Scientist: The target is an Archease domain-containing protein, with this sequence: MTELVRLRGHYKYRNDEVNVLSSWPRPTTADVGLRSFASSLARLFEETALGMQSYLLAEPIPKDSIHHSSVWTVQVSHHDDEMGLLLVKWLEEILYMDEVEEKWLVESTVKVDRNTEMIMLQAQVLWIASDEIKKEVEIKAVTRQDLVVSEVGHGVVLDSPWVEVPTFEGPGWYSDVVFDI

The starting binder is: NDDLLEELQELMSLVFEFIEEFFDDVTEEEFEDFRDRMRERAEEAKERGDESEAVDAFLELYREFKDAYR

The predicted pose of the binder on its target:
């Protein structure tokens, strides 16, 4: 039996059978979206990061992993869409640290500051060695397609068009991000 | 096992320092309550010989604290 994949990978399951079926016309890229909610902007960056890490995992992190602490920093110049761009930079940094530095983020605590030139994210990160985890999927890029980082006002209801994602009522924040797989 | 408890203590110390620096609305009493609950969880895990569960419990409790004060 082929291993089950996440609901978003439903077409992957059907395409795992190499040489069983005749060829099919298909898009060459599959998109995957992540919607996250939090009570504050900083918490949103933290929860979106955990959501991305959870999506990548094939199985739970080993219980006896040794945890390490580091400070990771990203920044963007001031821009009309600066919070979305900052989120993309943050997620890209997490992917970079895993793929290049072999550091797998398990928890973060984020502070967002600004000065006249830029907006900066500083994260205290708890990480484990990447060789201790198994990934189900690979993210090729964090895209800016349909990217959202937005506050939801008190009493405002954010309906979900997807069964997997709950309805959210503010006050709070939400993000939408699309990954290229 | 003793190495894992040392790692937990180091993680706790780092988190306590970060709370002091970045959490503006936390009272002394609230911080002390969090610290006491964390230490209680670590002692319970030590008594059971289940130190890896103490790290998981620490991260869960810290996330609850962040939700309450961030």
């Amino acid at each position: 039996m082929t291993e089950l994949v996440r609901l978003r990978g439903h077409y992957k399951y059907r395409n795992d059978e190499v040489n069983v079926l005749s060829s099919w016309p298909r898009p060459t890229t599959a998109d995957v979206g992540l919607r996250s909610f939090a009570s504050s902007l900083a918490r949103l960056f933290e929860e979106t990061a955990l959501g991305m890490q959870s999506y990548l995992l094939a199985e739970p992190i080993p219980k006896d992993s040794i945890h390490h602490s580091s400070v990771w920093t990203v920044q963007v110049s001031h821009h009309d869409d600066e919070m979305g761009l900052l989120l993309v930079k943050w997620l890209e940094e997490i992917l970079y640290m895993d793929e290049v530095e072999e550091k797998w983020l398990v928890e973060s605590t984020v502070k967002v500051d600004r000065n006249t030139e830029m907006i900066m994210l500083q994260a205290q990160v708890l990480w484990i060695a990447s060789d201790e985890i198994k990934k189900e999927v690979e993210i090729k890029a964090v895209t800016r397609q349909d990217l959202v980082v937005s506050e939801v006002g008190h009493g405002v209801v954010l309906d979900s068009p997807w069964v997997e994602v709950p309805t959210f009522e503010g006050p709070g924040w939400y993000s939408d991000v699309v990954f290229d797989i | 096992n003793d190495d894992l408890l040392e790692e937990l203590q180091e993680l706790m110390s780092l988190v306590f320092e970060f709370i002091e620096e970045f959490f503006d609305d936390v009272t002394e009493e609230e911080f002390e309550d969090f610290r006491d609950r964390m230490r209680e969880r670590a002692e319970e895990a030590k008594e059971r010989g289940d130190e890896s569960e103490a790290v998981d419990a620490f991260l869960e409790l810290y996330r609850e604290f962040k939700d309450a004060y961030r």

Colleague: All the structures and outcomes here are computed predictions, and none has been checked by experiment.

Scientist: Does Phe18Tyr/Lys66Tyr, in helices 1 and 3, leave the binder binding better or worse than the starting design?

Colleague: Worse, by prediction. Binder Phe18 originally rests against target Gln124, while Lys66 forms salt bridges with target Glu46 and Glu107. Tyrosine cannot supply that positive charge, a plausible cost, but the mutant has no reliable modelled placement and either swap could be responsible.

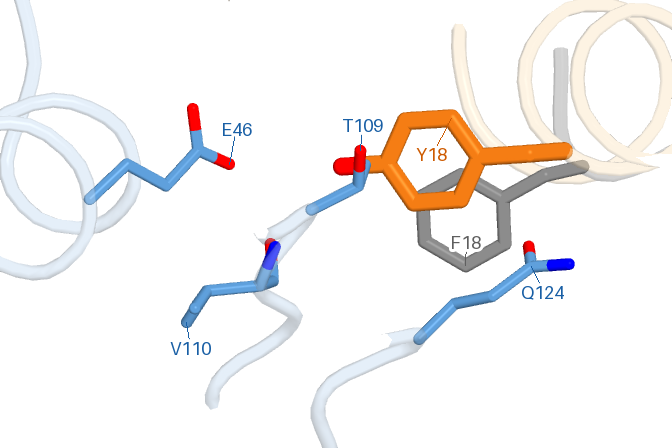
Phe18Tyr is overlaid on the earlier pose near target Thr109 and Gln124, with the old side chain gray, the new one orange and target residues blue. Here and below, any dashes link polar atoms that lie close in one sampled model; a bond that most other predictions lack is treated as absent in the text.

Scientist: Is Ser52Arg/Arg63Tyr, both in helix 3, likely to harm binding?

Colleague: Yes, it is predicted to. The swaps remove binder Arg63's salt bridge to target Glu107 and put a positive charge where Ser52 touches target Lys63. Either might hurt, though the mutant's position is too uncertain to show new contacts.

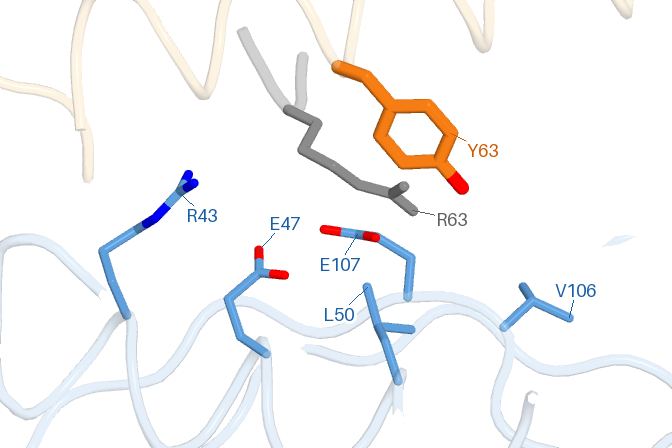
Arg63Tyr is shown with target Leu50, Val106 and Glu107.

Scientist: Would Tyr62Phe, in helix 3, hurt how the binder sticks?

Colleague: No, it is expected to have no real effect. The ring still lies against target Glu107, but without its hydroxyl it loses a hydrogen bond to target Thr109. That bond may be dispensable, or offset by binder Arg63's new contact with target Leu50. The starting design remains the current lead.

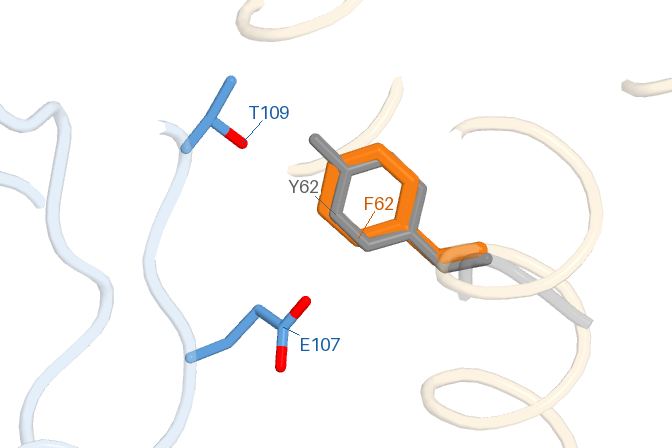
Tyr62Phe is shown with target Glu107 and Thr109, the old binder overlaid on the new pose.

Scientist: Would Lys66Pro bind any differently from the current lead?

Colleague: Yes, more weakly in the prediction, with no dependable bound arrangement. Besides its two salt bridges, binder Lys66 donates a hydrogen bond to the backbone of target Ser108. Proline can replace none of these and tends to disrupt helices, so both chemistry and shape may suffer.

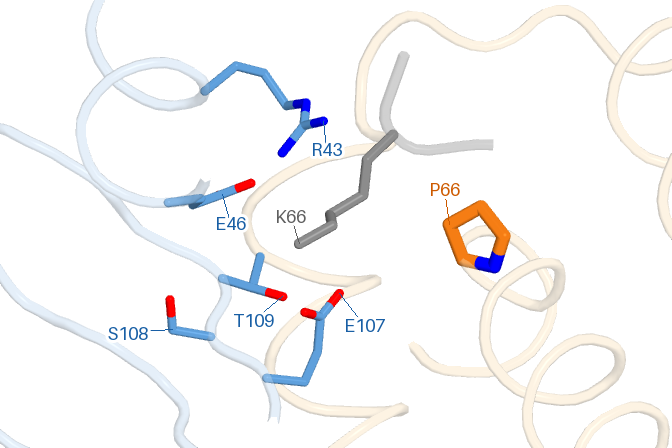
Lys66Pro is overlaid on the earlier pose beside target Glu46, Glu107 and Ser108.

Scientist: Following Val55Thr, in helix 3, how does the binder compare with the current lead?

Colleague: It is predicted to bind comparably. Valine only grazes target His67, and the similarly sized threonine grazes target His67 and Lys63, so the added polarity probably matters little. Binder Glu7 loses contact with target Ile66, and the swap is not kept.

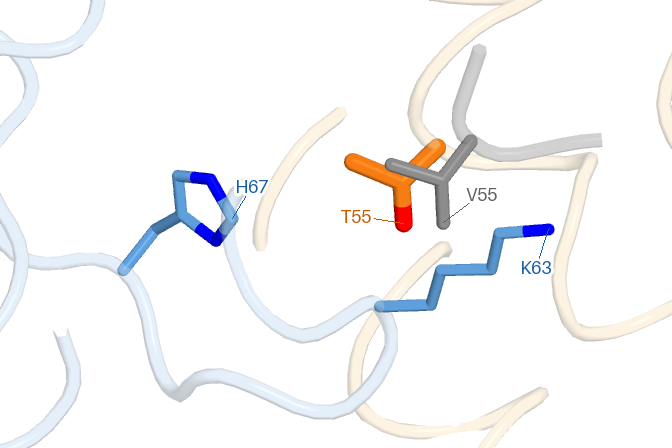
Val55Thr is shown in the new pose with target Lys63 and His67.

Scientist: Tell me whether Leu4Asn/Lys66Ile affects binding.

Colleague: It seems to: predicted binding weakens. Binder Leu4, early in helix 1, has no consistent target contact to lose, whereas isoleucine at 66 cannot pair with the target's two glutamates. That makes the lost lysine my suspect, but the swaps come together and the mutant cannot be placed with confidence.

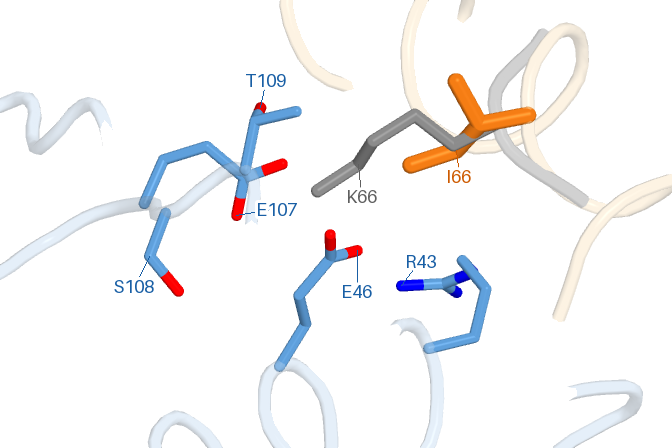
Lys66Ile is overlaid on the earlier pose near target Arg43, Glu46 and Glu107.

Scientist: Does Lys66Met/Arg70Ala leave binding better or worse than the current lead's?

Colleague: Worse, as computed, and where the mutant sits is unclear. Methionine offers roughly lysine's length without its charge. Arg70, the binder's last residue, lies along target Arg43 and hydrogen-bonds to the backbone of target Val110, a reach alanine lacks. Both losses could contribute.

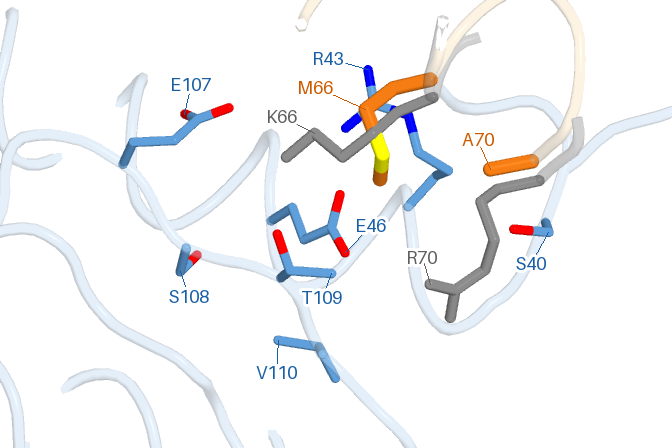
Lys66Met/Arg70Ala is overlaid on the earlier pose with target Arg43, Glu46, Glu107 and Val110.

Scientist: Is Ser52Asp likely to be harmful?

Colleague: No, it is predicted to be neutral. Aspartate touches target Lys63 as serine does, but no salt bridge appears despite the opposite charges. Binder Glu7 also loses its contact with target Ile66. The current lead stays.

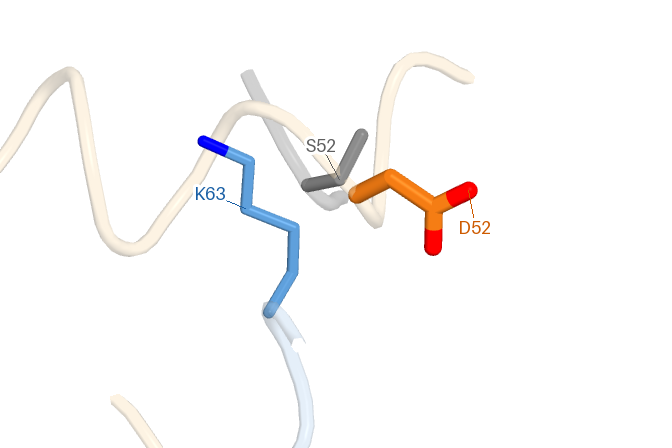
Ser52Asp is shown in the new pose beside target Lys63.

Scientist: Would Phe18Trp hurt how the binder sticks?

Colleague: No, the prediction is that it actually helps. Tryptophan keeps the contact with target Gln124 and extends to Leu126 on the same strand. Its larger ring probably buries more nonpolar surface, outweighing binder Leu11's lost contact with target His67. This mutant becomes the current lead.

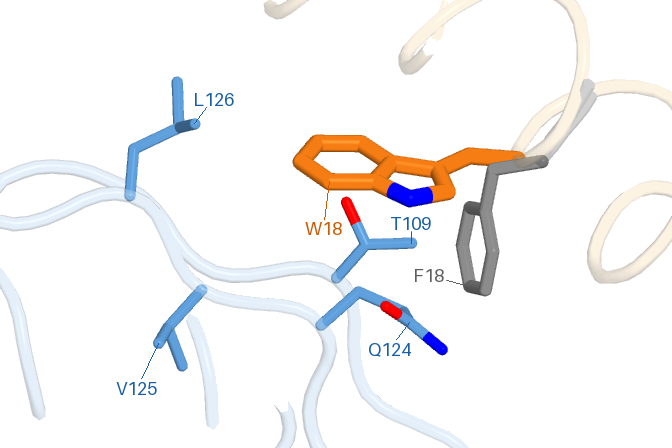
Phe18Trp is shown in the new pose with target Thr109, Gln124 and Leu126.

Scientist: Would Glu7Gln/Asp67Glu, in helices 1 and 3, bind any differently from that lead?

Colleague: Yes, more strongly, as modelled. In the lead, binder Glu7 touches target Ile66 and hydrogen-bonds with target His67. Glutamine keeps those contacts and adds a hydrogen bond to the backbone of target Ser65, plausibly because its amide can act as a donor. Binder Glu67 preserves aspartate's salt bridge to target Arg43. Neither swap can be credited alone, and both carry forward.

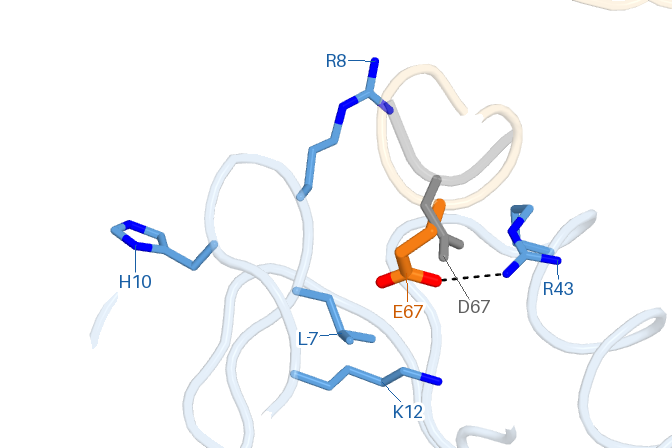
Asp67Glu is shown with target Arg8, Lys12 and Arg43.

Scientist: After Asp25Gly/Arg70Gln, both in loops, how does the binder compare with the current lead?

Colleague: It is predicted to bind worse. In this lead, binder Arg70 has a salt bridge to target Glu46 and hydrogen bonds to target Ser39, Ser40 and Val110. Glutamine merely touches Ser39. That loss is the likelier cause, although glycine at binder position 25, which makes no lasting target contact, could loosen its loop.

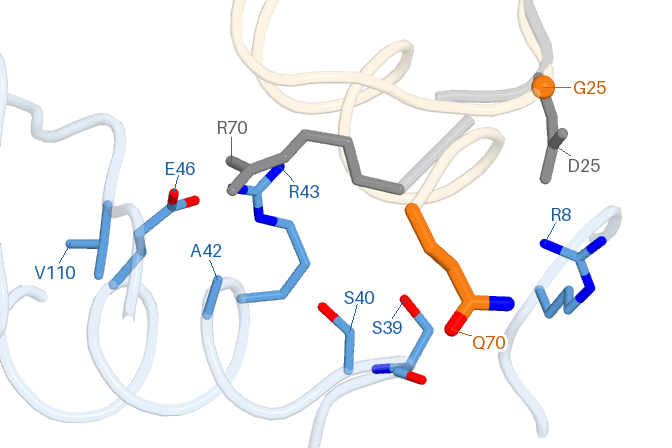
Asp25Gly/Arg70Gln is shown with target Ser39, Arg43, Glu46 and Val110.

Scientist: Tell me whether Lys66Arg affects binding.

Colleague: It appears to: modelled binding weakens. Arginine keeps the salt bridge to target Glu107 but loses target Glu46 and the Ser108 backbone. The binder shifts, and its Tyr62 lets go of target Glu107 and Thr109. Charge alone seems insufficient, perhaps because arginine's broad tip fits less well than lysine's compact one.

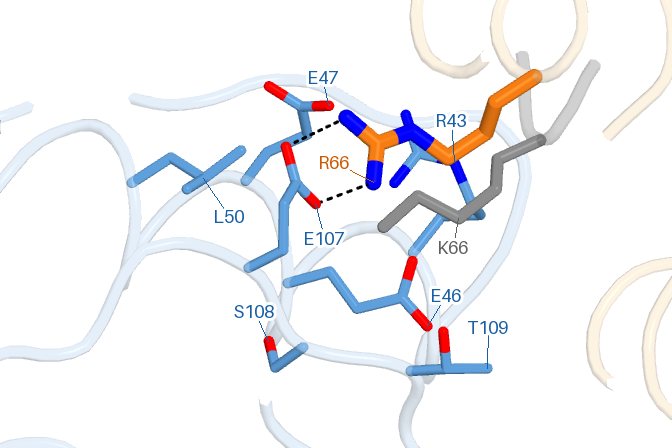
Lys66Arg is shown with target Arg43, Glu46, Glu107 and Ser108.

Scientist: Does Asp3Tyr, near the start of helix 1, leave binding better or worse?

Colleague: Neither; predicted binding looks about equal. Aspartate only brushes target Ile66, while tyrosine settles against it. A ring suits that nonpolar side chain, but the added contact brings no evident gain, and the swap is not kept.

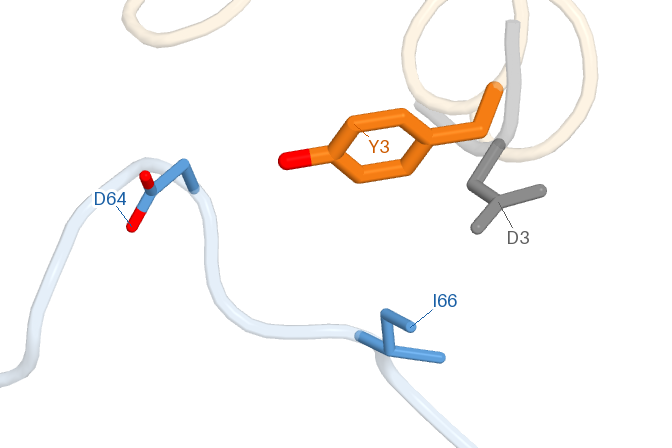
Asp3Tyr is shown with target Asp64 and Ile66.

Scientist: Is Ser52Glu likely to harm binding?

Colleague: No, it is expected to be neutral. The binder shifts, and glutamate touches both target Lys63 and Asp64. Attraction to the first may be cancelled by repulsion from the second. The current lead is unchanged.

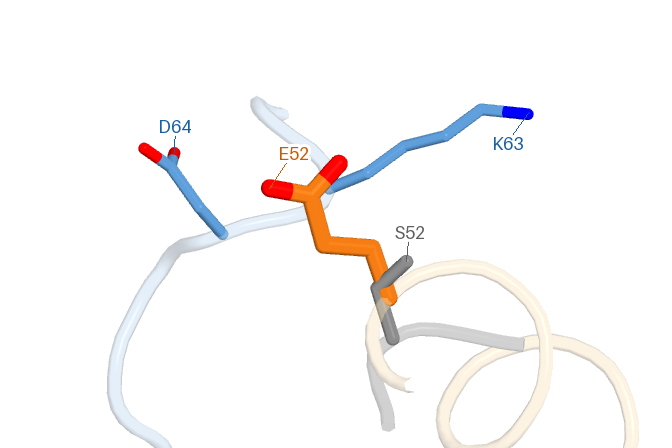
Ser52Glu is shown with target Lys63 and Asp64.

Scientist: Would Arg70Lys hurt how the binder sticks?

Colleague: No, it is predicted to help. Lysine keeps the salt bridge to target Glu46 and the hydrogen bond to the target's Val110 backbone, and now nestles against Glu46, though the bonds to target Ser39 and Ser40 go. Elsewhere, binder Trp18 gains contact with target Thr109 and a hydrogen bond to target Gln124, while binder Phe22 reaches target Gln122. The benefit may therefore be spread across the interface. This becomes the current lead.

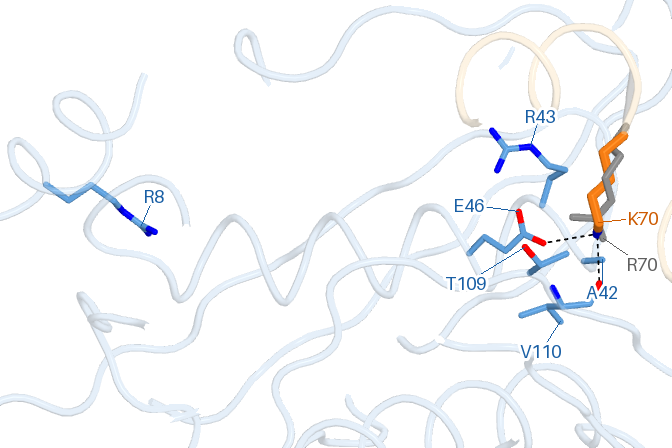
Arg70Lys is shown with target Arg43, Glu46 and Val110.

Scientist: Would Leu11Tyr/Phe22Leu, both in helix 1, bind any differently?

Colleague: Yes, far more weakly, by prediction. Binder Phe22 covers target Thr109, Val110, Lys111, Gln122 and Gln124, whereas leucine reaches only Lys111. Tyrosine at 11 keeps leucine's contact with target Leu126 and adds hydrogen bonds to target Thr109 and Gln124, but the binder shifts, and its Gln7 and Trp18 each lose a hydrogen bond. Lost coverage, added bulk or both could explain the drop.

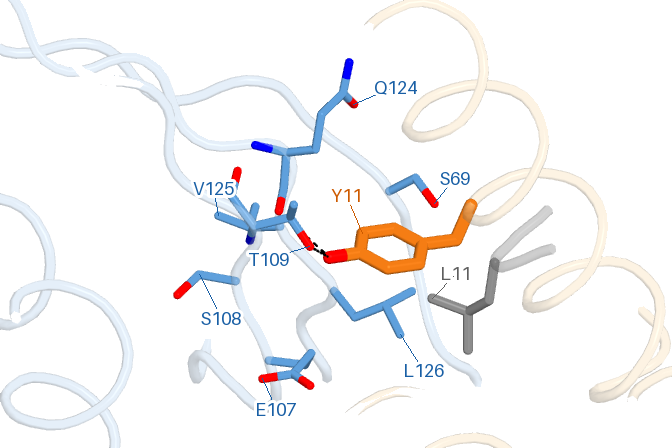
Leu11Tyr is shown in the new pose with target Thr109, Gln124 and Leu126.

Scientist: Following Ala42Gly/Lys70Gln, how does the binder compare with the current lead?

Colleague: Its computed binding is worse. Glutamine still reaches the backbone of target Val110, but the salt bridge to target Glu46 becomes a hydrogen bond, which may hold less well. Binder position 42 has no steady contact with the target, yet glycine could destabilize helix 2, so the cause is not isolated.

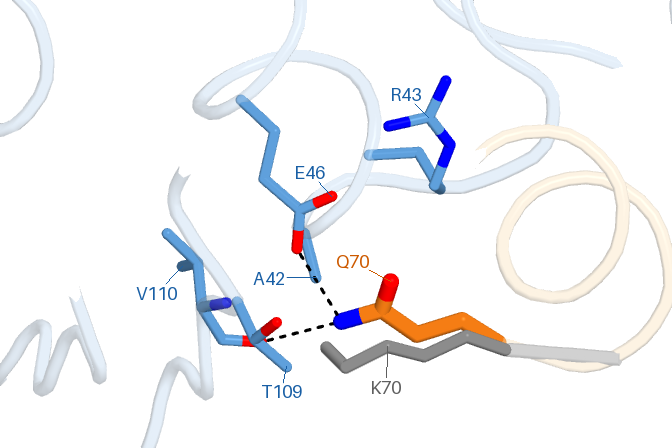
Lys70Gln is shown in the new pose with target Arg43, Glu46 and Val110.

Scientist: Tell me whether Lys66Arg affects binding now that the binder carries Lys70.

Colleague: It seems to: predicted binding weakens greatly. Arginine holds target Glu107 and the Ser108 backbone this time, but again loses target Glu46. Binder Trp18 and Arg63 also lose hydrogen bonds to target Gln124 and Val106, respectively. The Glu46 bridge is missing in both arginine mutants, which suggests it matters.

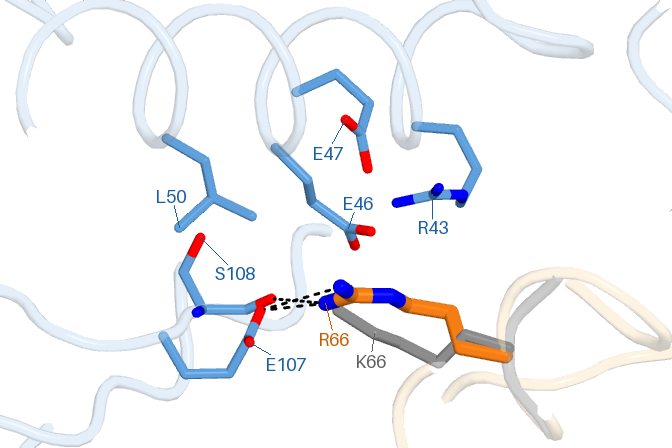
Lys66Arg is shown in the new pose with target Glu46, Glu107 and Ser108.

Scientist: Which design is best overall?

Colleague: The one carrying Glu7Gln/Phe18Trp/Asp67Glu/Arg70Lys, which is predicted to bind far better than the start. Its sequence is: NDDLLEQLQELMSLVFEWIEEFFDDVTEEEFEDFRDRMRERAEEAKERGDESEAVDAFLELYREFKEAYK

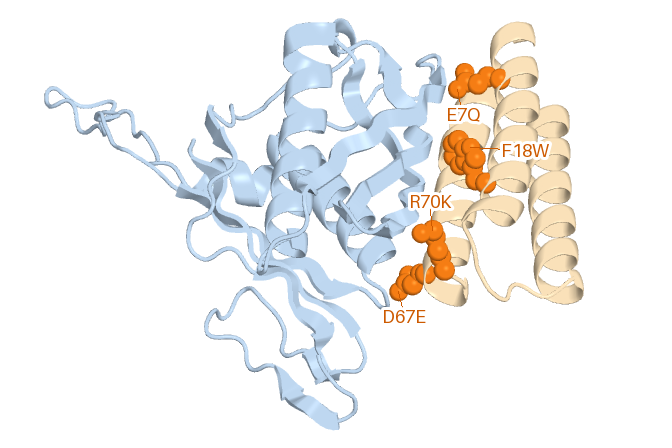
The final complex shows the target in pale blue and the binder in pale orange, with side chains that differ from the start as orange spheres.

Scientist: What does this target want from a binder?

Colleague: The predictions favor two lysines near the binder's end: Lys66 bridging target Glu46 and Glu107, and Lys70 joining target Glu46 to the Val110 backbone. On helix 1, they favor tryptophan at 18 against the target's strands, probably supported by Leu11 and the broad ring of Phe22. Binder Gln7, by target His67, and Glu67 are favored as a pair.

They argue against replacing binder Lys66, even with arginine. With less certainty, because those swaps come in pairs, they also discourage removing the charge at 70, or introducing Leu11Tyr/Phe22Leu or Ser52Arg/Arg63Tyr. The swaps at binder positions 3, 55 and 62, and acidic residues at 52, are tolerated without predicted gain.